Residue replacements in a minibinder against a DUF6265 protein

The target was a DUF6265 domain-containing protein from Gammaproteobacteria.

Target sequence: MLRICCLLLLCLSDVYAAETLTLAPGQASPKASIEQLSWLAGHWRGEALGGTVEEHWAPPSAGSMAGTFKLSTDGKVKFYEIEIIREVNDSLMLQLKHFQHDLKGWEDKDQTVDFPLVKIEEDAAYFDGFTIRKISADEIHMFVVFEREPQLKQAVFKYNRVKP

Starting minibinder sequence: MIDTDLYIIQVKRSDGRKRRYLIKVDKRGDEYTFRVLADNDDPEAPIYDSLEEFLEEDLTPEERAEVERKVRKLMGL

A model of the two together, with the target as the first chain:
């Protein structure tokens, strides 16, 4: 009985395990400090979503890190994000809003896209559906969940640090 | 020429769960097509020839109003 169920799970395991975690209803985010993410600071570039992706993150200051994201294809910006990671209730929250190439916002004035912290390790921060993993001093990976029924799928952003 | 836009839209369902969609919109001349992707290379994603068809076929009823409002705003419709 249990072995037949395990064989069915093996069929499901042909799908790569997600690098992301979900904060369960009622689950509190773990204690964390923004200083634990200081390795994220810098200029990062990679290829994803059919284009060139870039992120910039300022060092920790005032309990927060501010960042930007840009996707470009064929020499044109498709969209930007303005992002923060901030300390909230002794934990961390990743928040962002999206903008057109001309800075017209996607979200309503008071709406944000929020990813509360689920787990933090020396080399990774797992926000709800959004994982940031340090590979080395000069390489990070981000994993972001998107809905495509009936399954959750993830996009992978492999970034290298851009030196000044 | 095909002009492509990608929109990332998050909606909240009545159970409090958040859903985050990657929506590809292709424009060829005066015609638009729509699909929900997992990534840019998702050849099995259904393609819809109208916003209304997309909303009905690819989204749950509780998500449609918010997604429609956001997509129309972003497309200038």
């Amino acid at each position: 009985m249990l072995r037949i169920c395990c064989l069915l799970l093996l069929c499901l395991s042909d799908v790569y395990a997600a690098e992301t975690l979900t904060l369960a209803p009622g689950q509190a985010s773990p204690k964390a400090s923004i200083e634990q993410l200081s390795w994220l600071a810098g200029h990062w570039r990679g290829e994803a979503l059919g284009g060139t992706v870039e992120e910039h993150w300022a060092p920790p200051s005032a309990g927060s890190m501010a960042g930007t994201f840009k996707l470009s294809t064929d020499g044109k910006v498709k969209f930007y994000e303005i992002e923060i990671i901030r300390e909230v209730n002794d934990s961390l929250m990743l928040q962002l809003k999206h903008f057109q190439h001309d800075l017209k916002g996607w979200e309503d004035k008071d709406q944000t896209v929020d990813f509360p912290l689920v787990k933090i390790e020396e080399d990774a921060a797992y926000f709800d559906g959004f994982t940031i993993r340090k590979i080395s001093a000069d390489e990070i990976h981000m994993f972001v969940v998107f809905e495509r029924e009936p399954q959750l799928k993830q996009a992978v952003f492999k970034y290298n640090r851009v030196k000044p | 020429m095909i002009d492509t836009d990608l929109y990332i839209i998050q909606v909240k369902r009545s159970d409090g769960r958040k859903r985050r969609y990657l929506i590809k919109v292709d424009k060829r001349g005066d015609e638009y097509t729509f699909r929900v992707l997992a990534d840019n290379d998702d050849p099995e994603a259904p393609i819809y020839d109208s916003l209304e068809e997309f909303l009905e076929e690819d989204l749950t009823p509780e998500e449609r109003a918010e997604v429609e409002r956001k997509v129309r705003k972003l497309m200038g419709l």

Nothing here was measured at the bench; every structure and every outcome was a computed prediction.

Round 1 made the replacement N40D in a binder loop, where the asparagine had rested against target L49 and G50. Predicted binding stayed about the same, so the starting design remained the parent, the design on which the next round was built. The aspartate lay against target A48 and L49 and hydrogen-bonded to the L49 backbone, apparently an even trade.

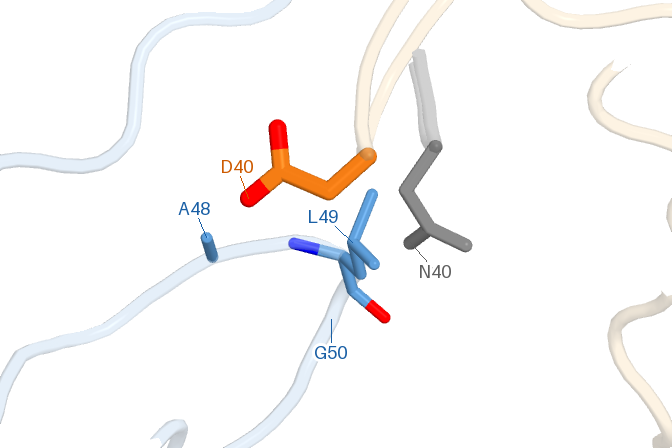
Binder N40D beside target A48, L49 and G50, with the old side chain in gray, the new one in orange and target residues in blue. The close-ups each come from a single predicted structure, whose polar contacts are dashed; the discussion ignores those that don't recur across predictions.

Round 2 tried G76S near the end of the binder's second helix, where the glycine had no lasting contact with the target. The modelled interaction got stronger, and this became the parent. The serine made no lasting contact either, but binder K73 gained a hydrogen bond to the backbone of target W106. Serine is less flexible than glycine and may have steadied the end of the helix.

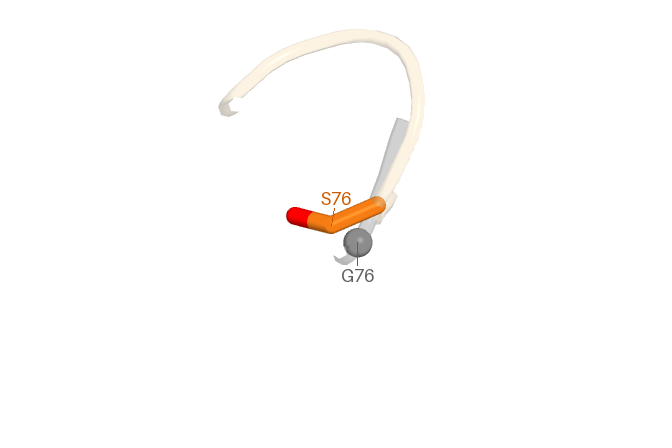
Binder G76S, with no target residue near enough to draw.

Round 3 paired R20V in the binder's second strand with V36Y in its third. R20 had lain against target F115 and F146 and shared a backbone-to-backbone hydrogen bond with E147, while V36 had only grazed target E147 and R148. The result was a large predicted loss, and the pair was dropped. The variant could not be placed reliably on the target. A shorter side chain at 20 or crowding by the tyrosine might have contributed, but neither was tested alone.

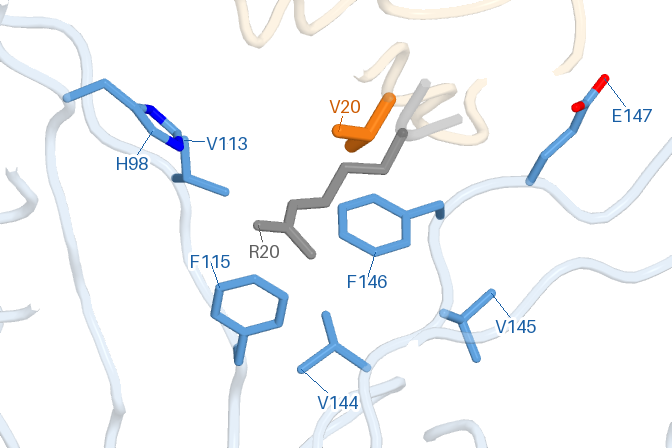
Binder R20V with nearby target residues, including F115, F146 and E147.

Round 4 introduced A65E in the binder's second helix, at a position with no regular target contact. It made no appreciable difference to predicted binding and was not kept. The glutamate also stayed off the target. Binder E44 lost a backbone hydrogen bond to target R148, which suggested that this bond was dispensable.

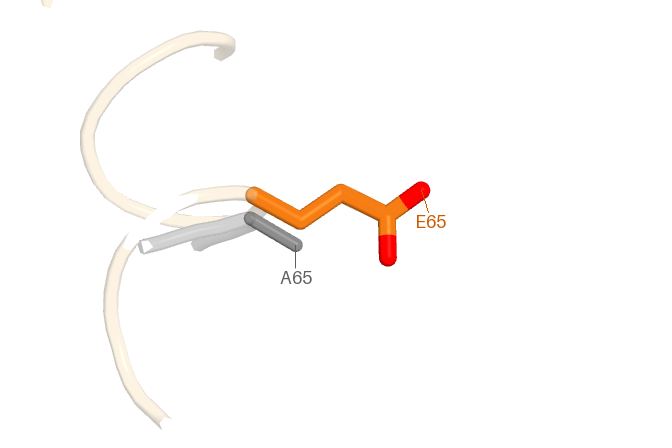
Binder A65E, with no target residue within drawing range.

Round 5 made K73A in the same helix. The lysine had hydrogen-bonded to the backbone of target W106 and formed a salt bridge with target D108. This variant was predicted to bind far worse, and the lysine stayed. No dependable binding arrangement emerged. Alanine has neither the reach nor the charge of lysine, so the replacement probably removed a tether between the helix and this target loop.

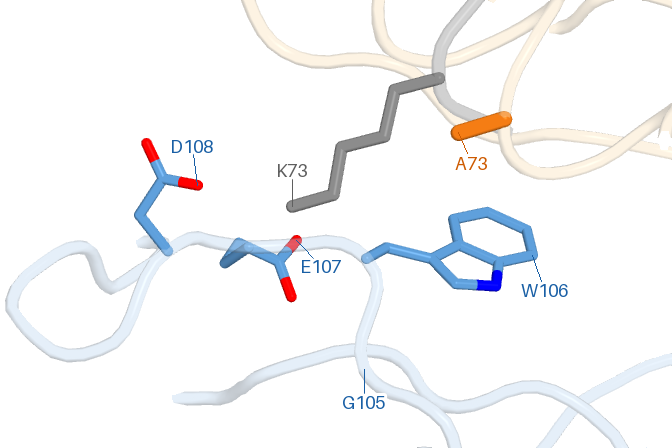
Binder K73A next to target G105, W106, E107 and D108.

Round 6 combined R20K with L37I in the binder's third strand. R20 had contacted target F115, F146 and the E147 backbone, and L37 had brushed target F146, E147 and R148. Together they were predicted to diminish binding sharply, leaving the parent unchanged. The binder's position became uncertain, so there were no new contacts to explain the result. Both replacements looked conservative, but each altered side-chain shape, and either could have been responsible.

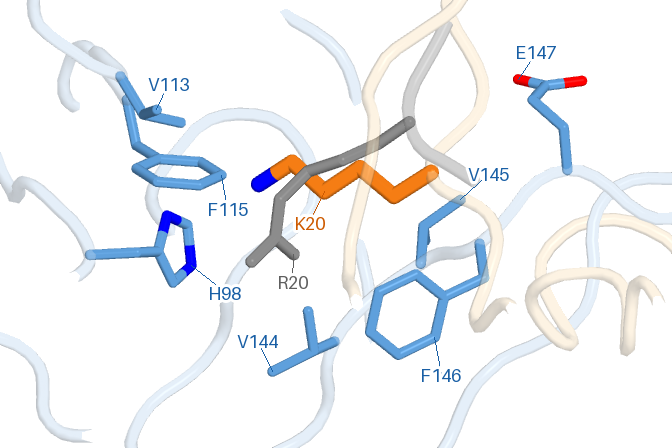
Binder R20K, with the variant laid onto the parent's pose, near target F115, F146 and E147.

Round 7 tested I2L in the loop at the binder's N-terminus, where the isoleucine had no persistent target contact. The modelled interaction was essentially unchanged, and I2 was retained. Leucine found no partner either, so the target probably had little way to distinguish the two.

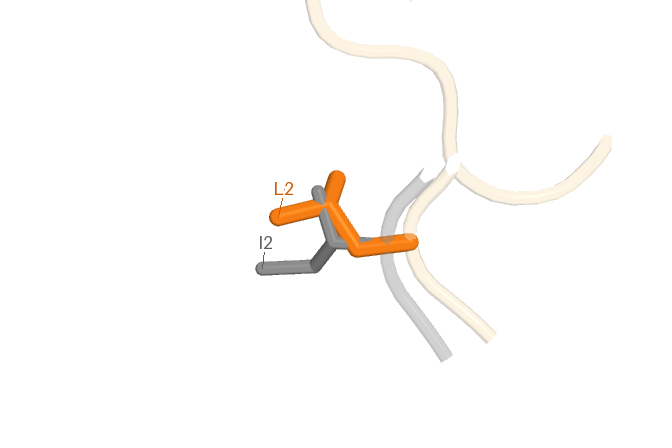
Binder I2L, with no target residue close enough to show.

Round 8 brought together Y7R in the binder's first strand and D39E in a loop. Y7 had leaned on target W106, and D39 on target A155. The modelled interaction got much weaker, and neither replacement was kept. The variant had no well-defined position on the target. Giving up an aromatic partner for the tryptophan was a plausible cause, although the longer acid at 39 could also have interfered.

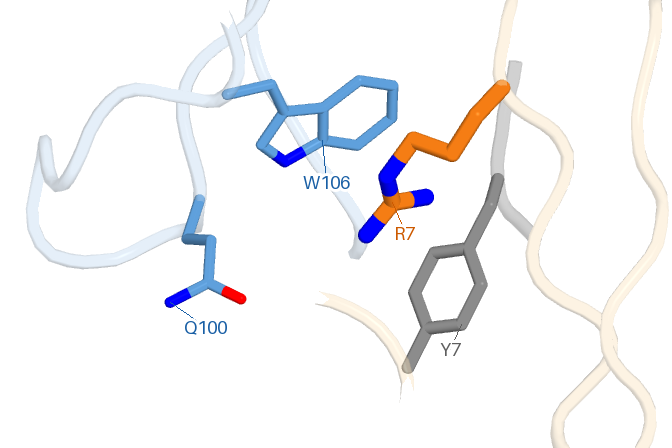
Binder Y7R alongside target Q100 and W106.

Round 9 made four binder replacements: D5N in the first strand, D42E and A45L in a loop, and R69E in the second helix. D42 had formed a salt bridge with target R148, while D5, A45 and R69 had lightly touched target K78, R148 and D108, respectively. A large predicted loss followed, and the set was discarded. No trustworthy complex was obtained. Disturbed packing around target R148 or repulsion between the new E69 and target D108 could have mattered, but the effects could not be separated.

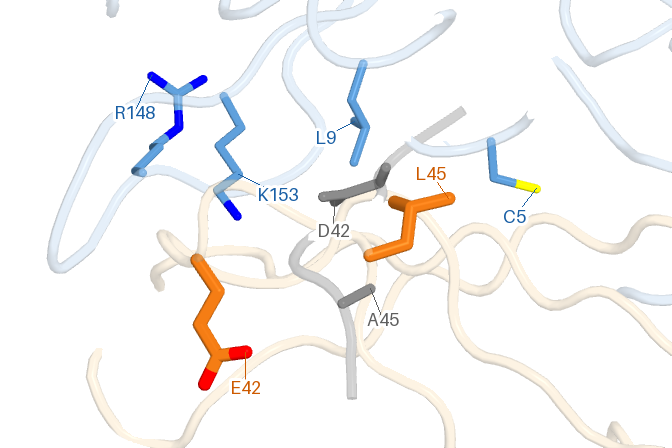
Binder A45L and D42E with target C5, L9, R148 and K153.

Round 10 placed D49P in a binder loop, at a residue with no stable target contact. The variant was predicted to bind about as well as the parent and was not adopted. Proline likewise stayed clear of the target. Binder K73 lost its hydrogen bond to the target W106 backbone, hinting that the K73A result had involved more than that one bond.

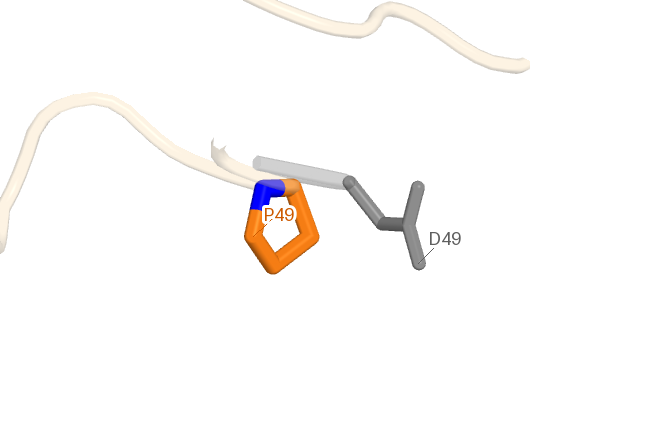
Binder D49P, with no target residue near enough to appear.

Round 11 joined two binder loop replacements, D39G and L59F. D39 had sat against target A155, whereas L59 had no consistent target contact. The pair was predicted to boost binding, and both entered the parent alongside G76S. G39 only skimmed target Q154 and A155, and F59 stayed off the interface. Elsewhere, binder N40 gained a hydrogen bond to the backbone of target V156, and binder R17 a salt bridge with target E147. Glycine may have let the loop settle against the target strand, though an indirect contribution from F59 could not be excluded.

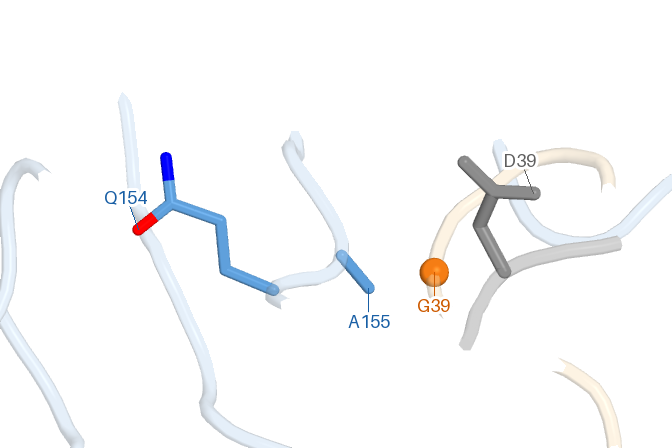
Binder D39G beside target Q154 and A155.

Round 12 tried L77R at the binder's C-terminus, where the leucine had nestled against target Q100 and K104. The design was predicted to bind worse, so L77 stayed. Arginine made only glancing contact with target Q100. Binder R17 and R19 lost their salt bridges to target E147 and E149, respectively, and binder K73 lost its hydrogen bond to target W106. A positive charge probably suited the neighborhood of target K104 less well than a nonpolar side chain did.

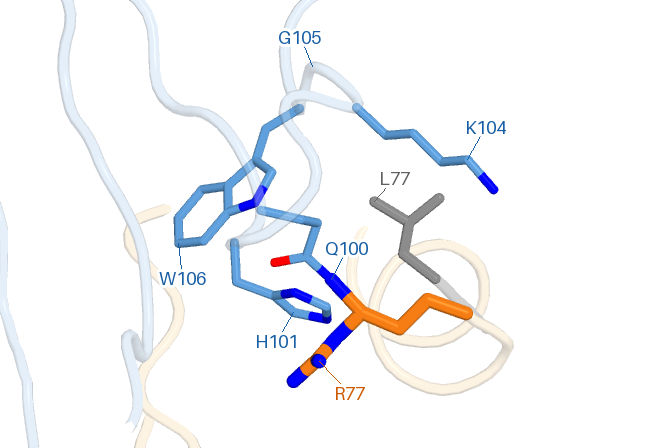
Binder L77R near target Q100, K104 and W106.

Round 13 combined L6F in the binder's first strand and F54L in its first helix with another try of D49P and A65E. Of the old residues, only L6 had a regular target contact, with L49. This gave a predicted gain, and all four were carried forward. F6 still lay against target L49. Binder D5 gained a salt bridge with target K78 and binder A45 settled against target R148, while binder A38 and L77 lost their packing against target R148 and K104, respectively. D49P and A65E had each been neutral in an earlier parent, making the larger ring at 6 or internal repacking at 54 likelier explanations, but neither was isolated.

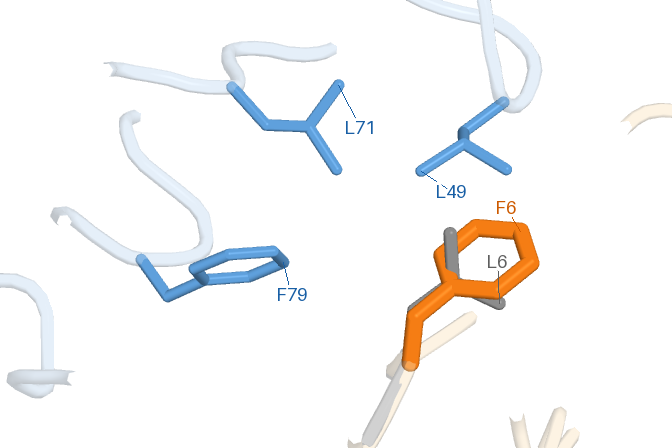
Binder L6F with target L49, L71 and F79.

Round 14 made F6L and I8S, both in the binder's first strand. F6 had touched target L49, and I8 had fitted against target F79, H98 and F146. The modelled interaction got weaker, and the parent stood. L6 kept the contact with target L49, but S8 reached only H98, and the salt bridge from binder D5 to target K78 disappeared. A small polar serine was probably a poor partner for the two target phenylalanines, although reverting position 6 may have added to the cost.

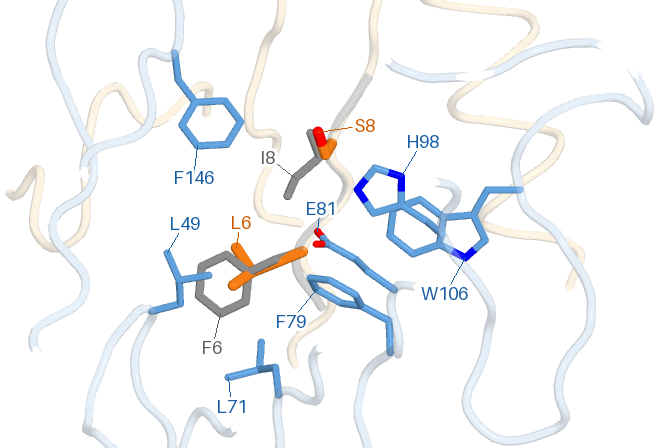
Binder I8S and F6L among target residues including L49, F79, H98 and F146.

Round 15 paired D3Q in the binder's first strand with R20E. D3 had formed a salt bridge with target K78, and R20 still had its contacts with target F115, F146 and the E147 backbone. Predicted binding held roughly level, and the pair was not taken up. Q3 had no lasting target contact. E20 lost target F115 but kept F146 and the backbone bond to E147, and binder Q10 picked up packing against target V113. Since even a charge reversal was tolerated here, the backbone pairing at 20 probably mattered more than the charge. That cast some suspicion on V36Y and L37I in rounds 3 and 6, though those rounds had a different parent.

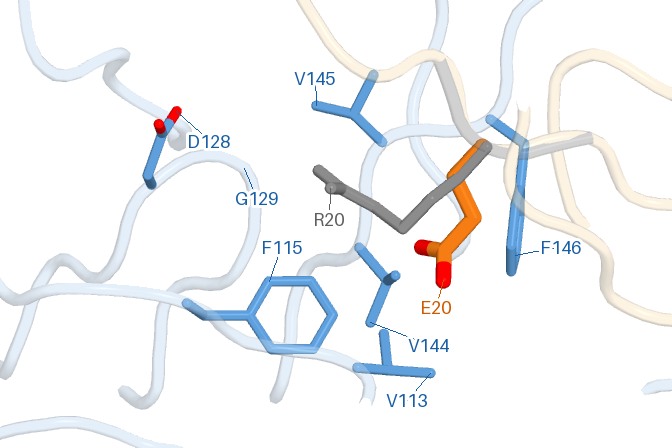
Binder R20E with surrounding target residues, including V113, F115 and F146.

Round 16 introduced Q10H and L22I in the binder's first and second strands, plus A38I and A45W in a loop. Q10 had grazed target T112 and V113, while L22, A38 and A45 had rested on target F146, K153 and R148, respectively. The combination was predicted to diminish binding greatly and was rejected. H10 lay against target V113, and the other three kept their partners, with I22 adding target L49 and I38 adding R148. Binder F6 also reached target L71, and binder D58 formed a salt bridge with target R148. However, binder D5 lost its salt bridge to target K78, and binder N40 lost both its packing against target A155 and its hydrogen bond to the V156 backbone. The bulkier loop residues may have pushed N40 out of place, at a cost the added contacts did not repay.

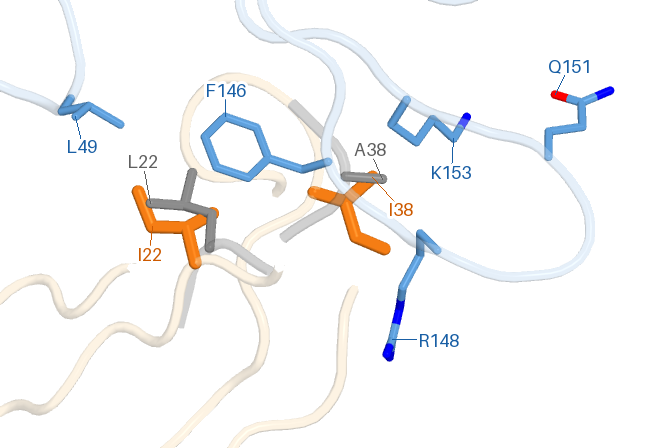
Binder A38I and L22I near target L49, F146, R148 and K153.

The best design overall came from round 13 and carried L6F, D39G, D49P, F54L, L59F, A65E and G76S. It was predicted to bind far better than the starting design, with a confidently modelled interface.

Final minibinder sequence: MIDTDFYIIQVKRSDGRKRRYLIKVDKRGDEYTFRVLAGNDDPEAPIYPSLEELLEEDFTPEEREEVERKVRKLMSL

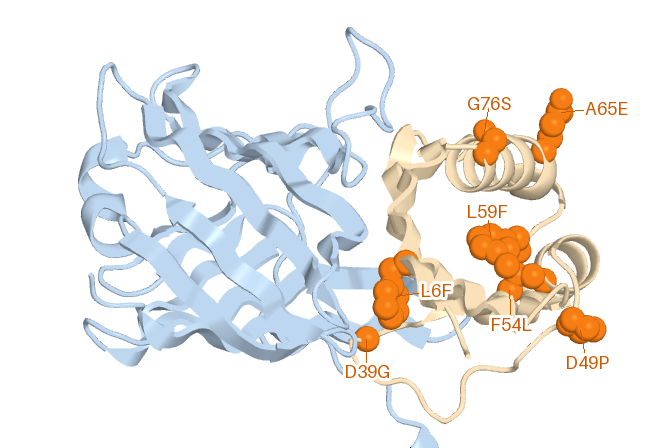
The whole final complex, with the target in pale blue, the binder in pale orange and side chains that differ from the start as orange spheres.

Taken together, the predictions favored a binder that covered the target's nonpolar and aromatic residues with similar side chains. Binder I8 met target F79, H98 and F146, binder L22 also met F146, binder F6 met target L49, and binder Y7 and L74 shared target W106. Hydrogen bonds to the target backbone accompanied this packing, running from the binder's main chain at 20 to target E147, from binder N40, next to a glycine, to target V156, and from binder K73 to target W106. The lysine at 73 had the clearest support from a single replacement, and serine was preferred to glycine at nearby 76.

Around that center, the favored design matched charges, with binder D3 and D5 facing target K78, binder D42 facing target R148, and binder R17 and R19 facing the acidic E147 and E149 patch of the target. Not every salt bridge looked essential, as the round with D3Q suggested. The predictions argued against alanine at binder position 73 and arginine at 77. More tentatively, because these replacements came in groups, they disfavored a charged residue at 7, a small polar one at 8, and extra bulk at 36, 38 and 45 near target R148.